The starting design is a nanobody that lies against a mostly helical surface of its target, a DUF465 domain-containing protein from Nitrospirota.

Target: MLTDSMIADRLRLSSYEFRTLEESHRQLDMELLDLQKRHVLTLVEDQSKKQLQKKKLAAKDKMAELIHAYRNQEQQAAIH

Starting nanobody: EVQLVESGGGLVQPGGSLRLSCAASGFIFYIYPMGWFRQAPGQEREFVAAISNDGGRADYSDSAEGRFTISRDNAKNTVYLQMNSLKPEDTGVYFCARITFRSGGDRYYVWGQGTQVTVSS

Structure prediction before any mutation:
């Protein structure tokens, strides 16, 4: 049975789109972690944090979509 | 390698205008808020303006408010400072800055080399 982690490993090898999303998500996650440790943000920094949170969620959702599509393709191949 | 390269400085008469540009390279530009600072001889570097990573929020020092406009073009990896109604007090080296945080959450700036702005009659 393929887990999401196993599918992610396969996509990392075969999909430039998935690798790019994963790297972007990692960089966004790292930047947000440092921002979250800050006691006080300027209004500019707060706006930037909110926009990064939206981008991180969008990357995660797109990666989940790619994993789901891969699983469906594997299930179709196994039937035939 | 992170690089910030300012341009557009020069000599201008009081009441004049200048537009500064800052070309960014070596990092993912749209992640970071950006700012402009200035430094006159013998003085500390002072805040002028900042802009959020998406361009949706801008903040200004009291001396810049109403006269200067910060903007950015994320497709060109460039931040701008439009300076109007320039005064001799605006004279100094203008630095582009990337606003970054270190691990631990402390604010950290990455600086360009600066561009000279001189306002005199």
């Amino acid at each position: 049975m393929l887990t999401d982690s196993m599918i992610a490993d396969r996509l990392r090898l075969s999909s430039y789109e998935f690798r790019t999303l994963e790297e972007s998500h990692r960089q966004l996650d790292m930047e947000l972690l440092d921002l979250q440790k800050r006691h006080v943000l300027t209004l500019v920094e707060d706006q930037s944090k909110k926009q990064l949170q939206k981008k991180k969620l969008a990357a995660k959702d797109k990666m989940a979509e790619l994993i789901h599509a891969y699983r469906n393709q594997e299930q179709q191949a196994a039937i035939h | 390698e992170v690089q910030l390269v300012e341009s557009g400085g020069g000599l201008v008469q009081p009441g004049g205008s200048l537009r500064l540009s800052c070309a960014a390279s070596g990092f993912i530009f749209y992640i970071y808020p950006m700012g402009w600072f200035r430094q006159a001889p013998g003085q500390e570097r002072e805040f002028v303006a900042a802009i959020s990573n998406d361009g949706g929020r801008a903040d200004y020092s009291d001396s810049a408010e109403g006269r200067f406009t910060i903007s950015r073009d994320n497709a060109k990896n460039t931040v701008y400072l439009q300076m109007n109604s320039l005064k001799p007090e605006d004279t100094g080296v203008y630095f582009c800055a990337r606003i970054t945080f270190r691990s631990g959450g402390d604010r950290y700036y990455v600086w360009g080399q600066g561009t000279q702005v001189t306002v005199s009659s």

Numbering is sequential along each chain, without an antibody scheme. In the binder's CDR1, Y30, I31, Y32 and P33 cover target L28, E31, S48, L52 and K55. CDR2 rests on target L43, V44, Q47, S48 and Q51. In CDR3, F101 and R107 lie beside target R38 and E45.

All structures and binding effects here are computed, not measured. Each trial alters the best binder so far, called the reference, and is compared with it.

Problem: What does N to T at position 53, in CDR2, do?

Solution: Computed binding holds level, and N53 stays. T53 keeps the hydrogen bond from its own backbone to target S48 and reaches target L52, but loses the bond to the S48 backbone. These changes may offset each other.

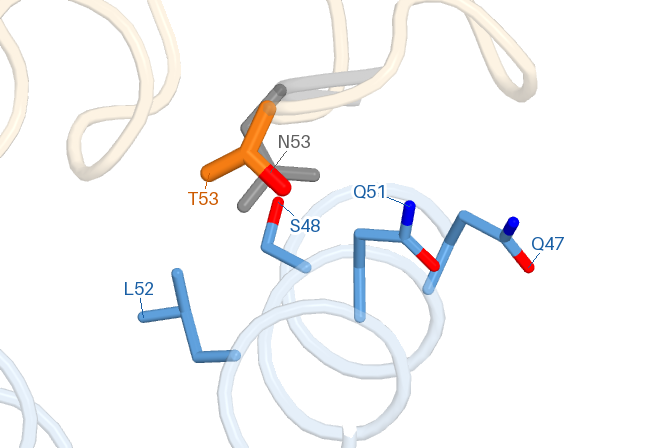
N to T at position 53, with the old side chain gray, the new one orange and target Q47, S48, Q51 and L52 blue. Each close-up shows one of several predicted models, with close polar atoms joined by dashes; the description keeps to bonds found in a majority of the models.

Problem: How does R to L at position 57, in CDR2, fare?

Solution: It is predicted to destabilize the complex greatly. R57 lies against target L43, V44 and Q47, but the variant cannot be placed reliably, so contacts offer no explanation.

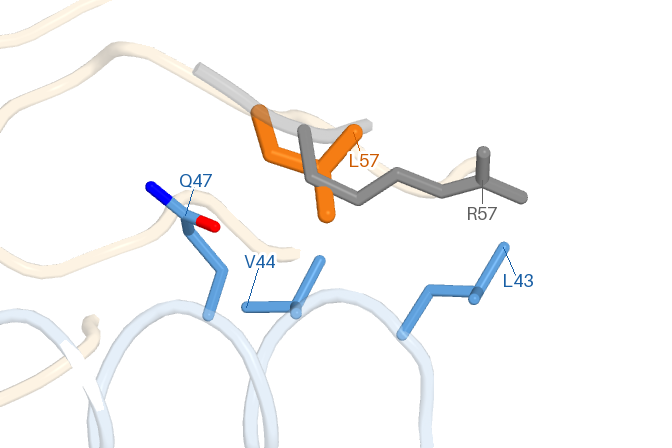
R to L at position 57, near target L43, V44 and Q47.

Problem: What follows from P to I at position 33, in CDR1?

Solution: Computed binding goes up, and this becomes the reference. Proline meets only target S48, whereas isoleucine also reaches V44 and E45, probably filling the space better. Elsewhere, binder I28 and I31 gain contact with target S24 and Q27, and binder T100 hydrogen-bonds to target E31, though binder A50 leaves V44.

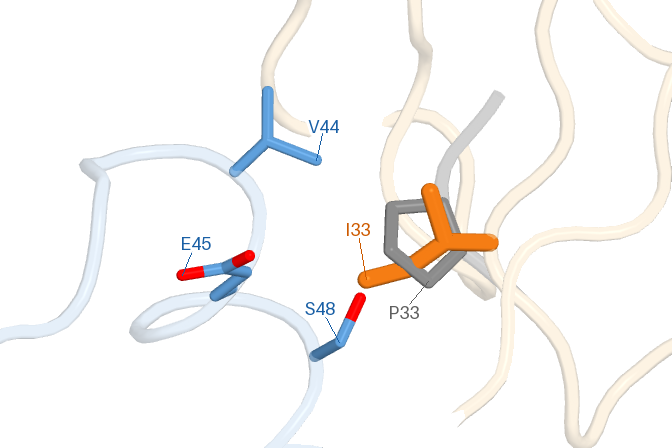
P to I at position 33, near target V44, E45 and S48.

Problem: What about I to Y at position 31, in CDR1, with S to H at position 103, in CDR3?

Solution: Computed binding drops sharply. I31 nestles among target Q27, L28, E31 and L52, while S103 grazes target D34 and K37. The variant has no trustworthy modelled arrangement, and neither substitution can be blamed alone.

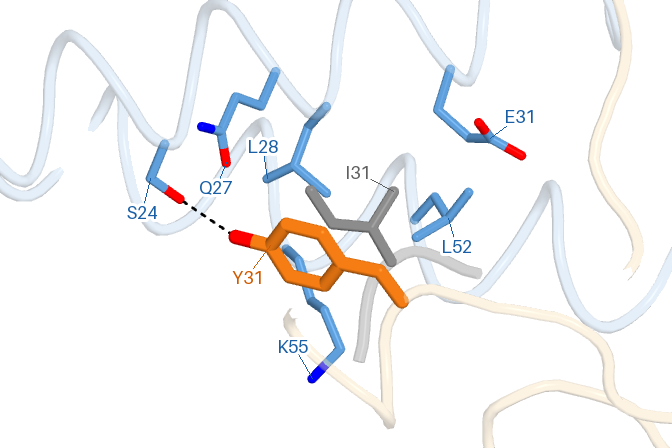
I to Y at position 31, near target Q27, L28, E31 and L52.

Problem: How does R to V at position 57 compare?

Solution: It is predicted to stabilize the complex and is carried forward. In the reference, R57 contacts target V44 and Q47, and valine adds L43. A compact nonpolar side chain plausibly suits this largely hydrophobic patch. Leucine's poor showing suggests that shape matters too, although that variant still has P33.

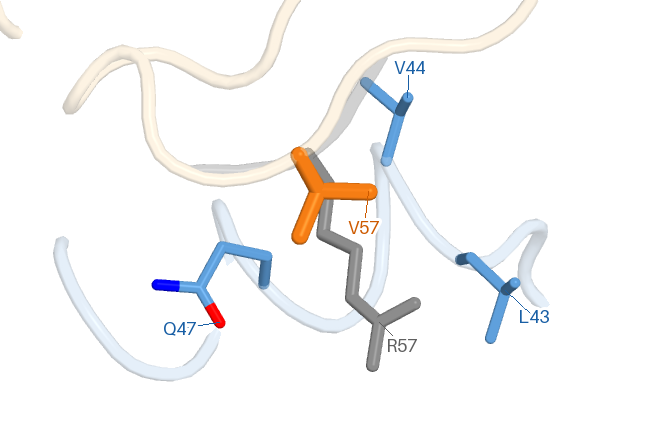
R to V at position 57, beside target L43, V44 and Q47.

Problem: Does I to V at position 99, in CDR3, matter?

Solution: Computed binding is about the same, so I99 remains. Both side chains only brush target E31, apparently leaving little to gain or lose.

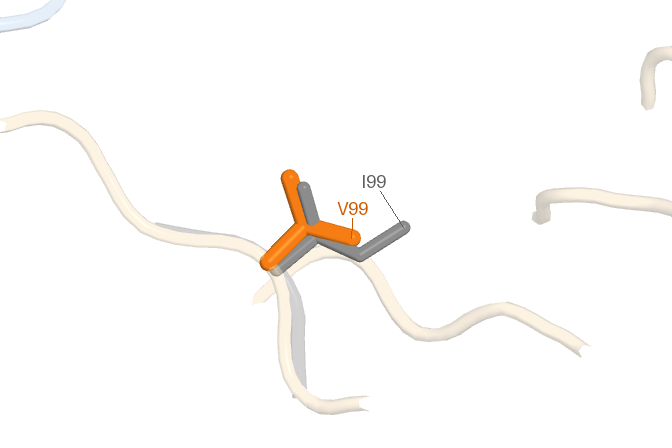
I to V at position 99, with no target residue close enough to draw.

Problem: What happens with I to Y at both positions 31 and 99?

Solution: Computed binding goes down. Y31 keeps target L28 and L52 and hydrogen-bonds to S24, but gives up Q27 and E31. Y99 finds no lasting contact. Binder I28 loses its packing and N53 its bond to the target S48 backbone, so the added bulk may shift the loops, though either ring could be responsible.

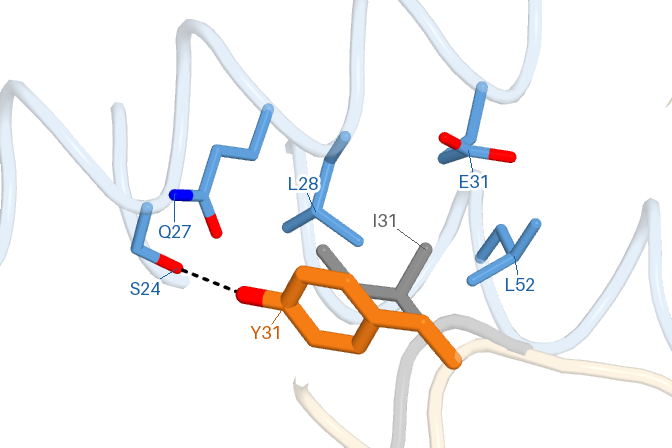
I to Y at position 31, beside target S24, L28 and L52.

Problem: And I to L at position 31 alone?

Solution: A large destabilization is predicted. Leucine retains target L28 and L52 but loses Q27 and E31, and binder I28 leaves target S24. Binder Y32 gains a hydrogen bond to E31, evidently without compensating. Since leucine and isoleucine are the same size, the branching probably matters.

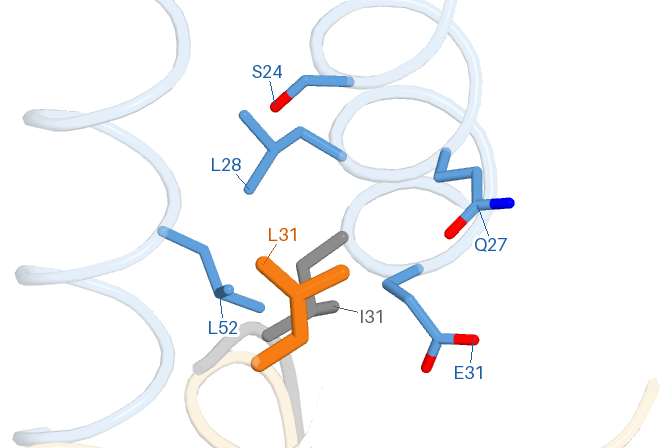
I to L at position 31, among target Q27, L28, E31 and L52.

Problem: What does D to N at position 54, in CDR2, change?

Solution: Computed binding falls. N54 stays against target Q51 but loses the hydrogen bond and packing with Q47, while binder S52 parts from target V44. The charged aspartate may be the better acceptor for the glutamine's amide.

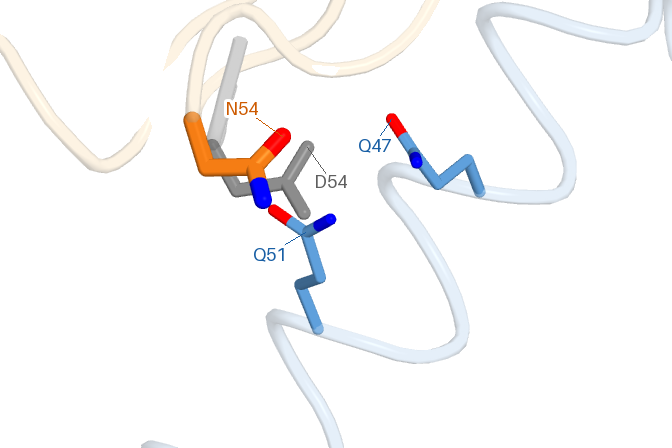
D to N at position 54, near target Q47 and Q51.

Problem: What comes of Y to F at position 32, in CDR1, with F to Y at position 101, in CDR3?

Solution: The pair raises computed binding and joins the reference. Either ring at position 32 rests on target E31. Y101 preserves the packing against target D34, L35, R38 and E45 and adds a hydrogen bond to E45, while binder R107 settles against R38. The new hydroxyl is a plausible cause, but this trial cannot separate the substitutions.

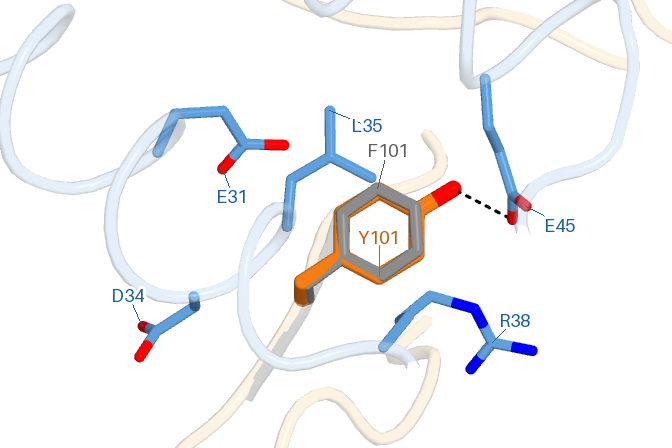
F to Y at position 101, among target D34, L35, R38 and E45.

Problem: How does G to E at position 105, in CDR3, turn out?

Solution: It is predicted to destabilize the complex severely. The backbone hydrogen bond to target R38 survives, but binder Y101 loses target D34 and binder R107 no longer leans on R38. Glycine may allow a loop shape that glutamate disturbs.

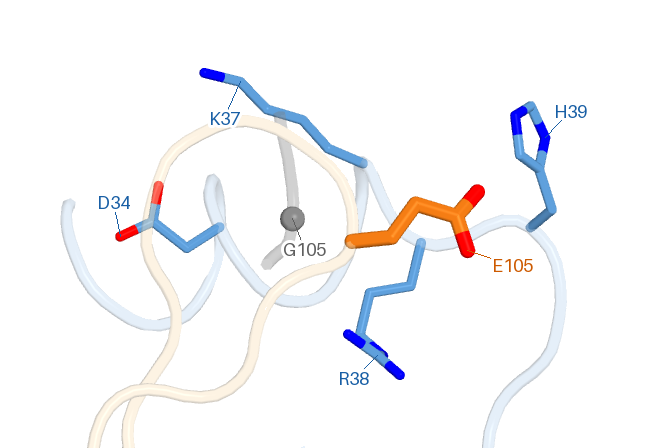
G to E at position 105, near target D34, K37, R38 and H39.

Problem: What is the effect of T to V at position 100, in CDR3?

Solution: Computed binding declines. Valine resembles threonine in shape but lacks the hydroxyl that bonds to target E31, and it only skims that residue. This loss is the likely cause, although other contacts also rearrange.

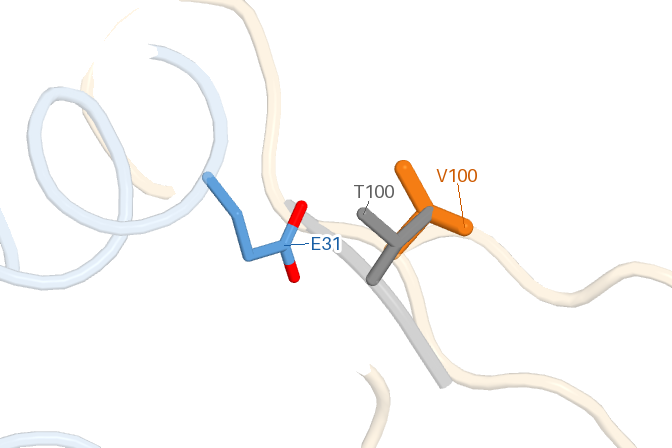
T to V at position 100, beside target E31.

Problem: What about I to R at position 33 with I to F at position 51, in CDR2?

Solution: Computed binding goes far down. I33 sits against target V44, E45 and S48, while I51 hardly reaches V44. Crowding is conceivable, but the variant's placement is too uncertain to reveal a cause.

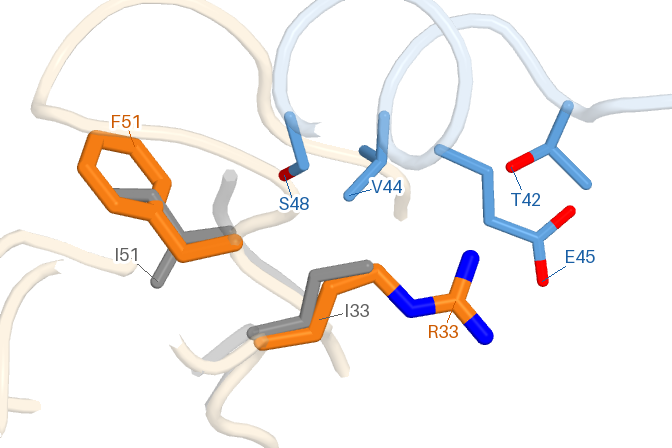
I to R at position 33 and I to F at position 51, overlaid on the reference pose near target T42, V44, E45 and S48.

Problem: What does I to R at position 99 bring?

Solution: Predicted stability is essentially unchanged, and the reference stands. Arginine trades a glancing contact with target E31 for a salt bridge to target E45. The cost of stripping water from the charges may cancel the benefit.

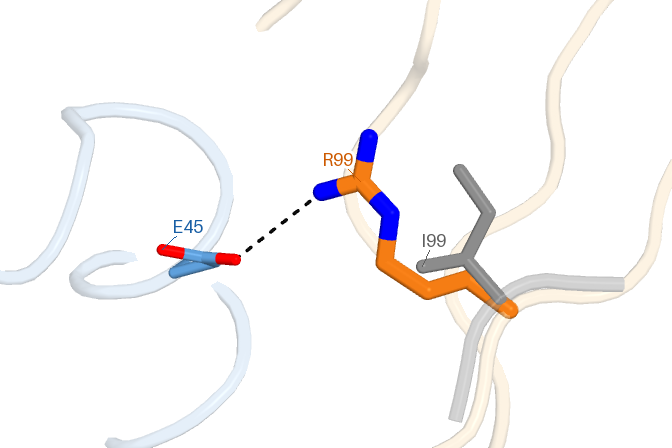
I to R at position 99, beside target E45.

Problem: How does V to Y at position 57 fare with R to E at position 107, in CDR3?

Solution: Together they lower computed binding steeply. Y57 keeps target L43 and Q47 but loses V44. R107 pairs with target E45 while sitting near the like-charged R38; E107 reverses this, pairing with R38 and facing E45. Either the lost packing or the reversed charge could be responsible.

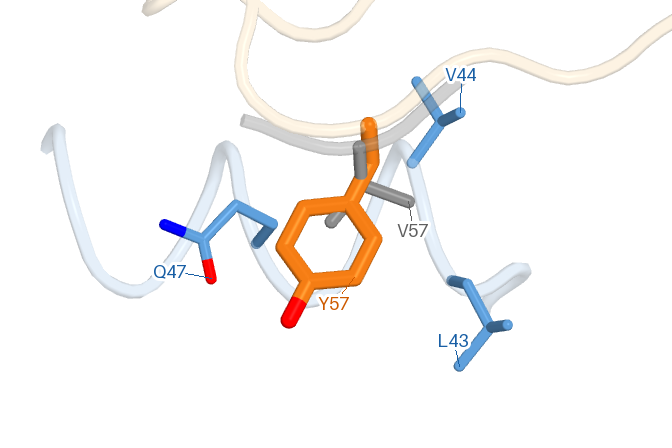
V to Y at position 57, near target L43, V44 and Q47.

Problem: What does F to Y at position 32 do alone?

Solution: Computed binding scarcely moves, and F32 is retained. Both rings lie against target E31. This points to Y101 as the source of the earlier pair's gain.

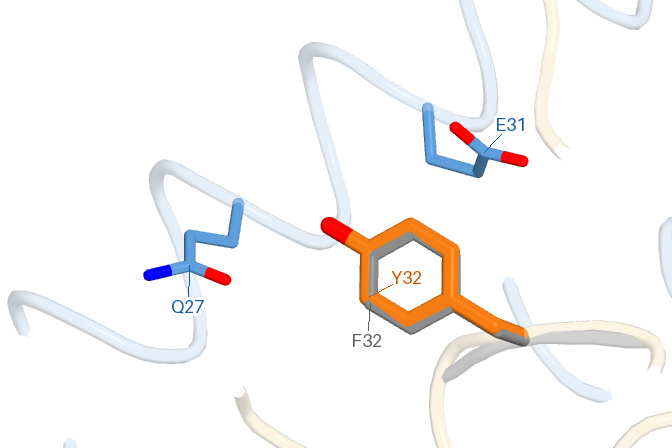
F to Y at position 32, near target Q27 and E31.

Problem: What results from D to S at position 59, in CDR2, with Y to F at position 101?

Solution: The pair is predicted to destabilize the complex. Position 59 only grazes target V44 either way. F101 keeps the ring's packing but loses the hydrogen bond to target E45, and binder R107 stops resting on target R38. This fits a role for the hydroxyl, though S59 may contribute.

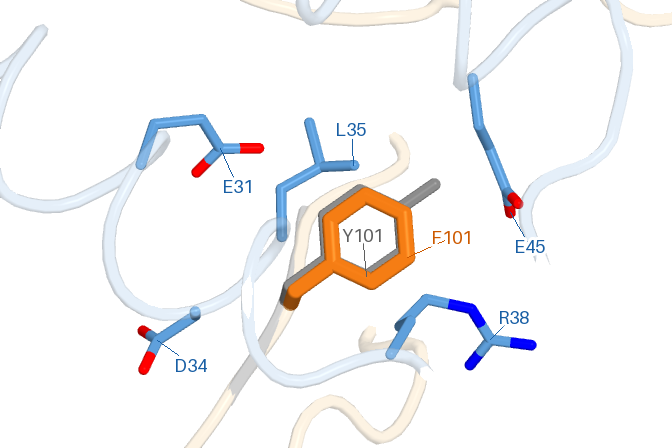
Y to F at position 101, among target D34, L35, R38 and E45.

The best design of the series differs from the start by F32, I33, V57 and Y101. Its computed binding is far higher, and its interface is predicted with confidence.

Final nanobody: EVQLVESGGGLVQPGGSLRLSCAASGFIFYIFIMGWFRQAPGQEREFVAAISNDGGVADYSDSAEGRFTISRDNAKNTVYLQMNSLKPEDTGVYFCARITYRSGGDRYYVWGQGTQVTVSS

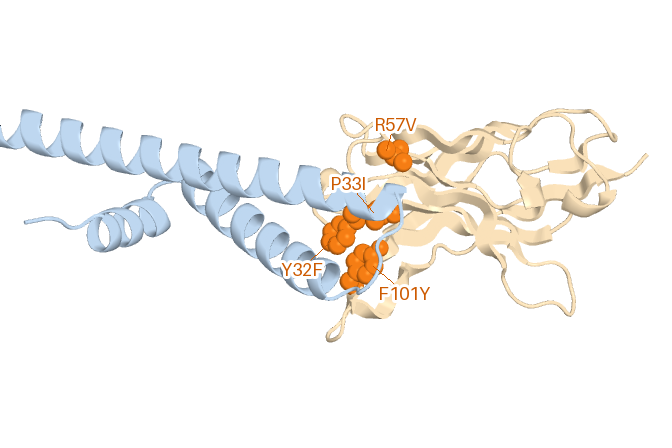
The final complex, with the target pale blue, the binder pale orange and side chains that differ from the start as orange spheres.

Against this target, the predictions favor nonpolar side chains that branch close to the backbone: binder I31 on target Q27, L28 and E31, I33 on target V44, E45 and S48, and V57 on target L43, V44 and Q47. They also favor well-placed hydrogen bonds, from binder D54 to target Q47, T100 to target E31 and Y101 to target E45, with glycine kept at position 105 beside target R38. Binder position 32 accepts F or Y, position 53 N or T, and position 99 I, V or R.

The predictions argue against leucine at positions 31 and 57, glutamate at 105, and giving up those hydrogen bonds. Tyrosine at 31 or 57, arginine at 33 and glutamate at 107 also look unfavorable, although each appears only alongside another substitution.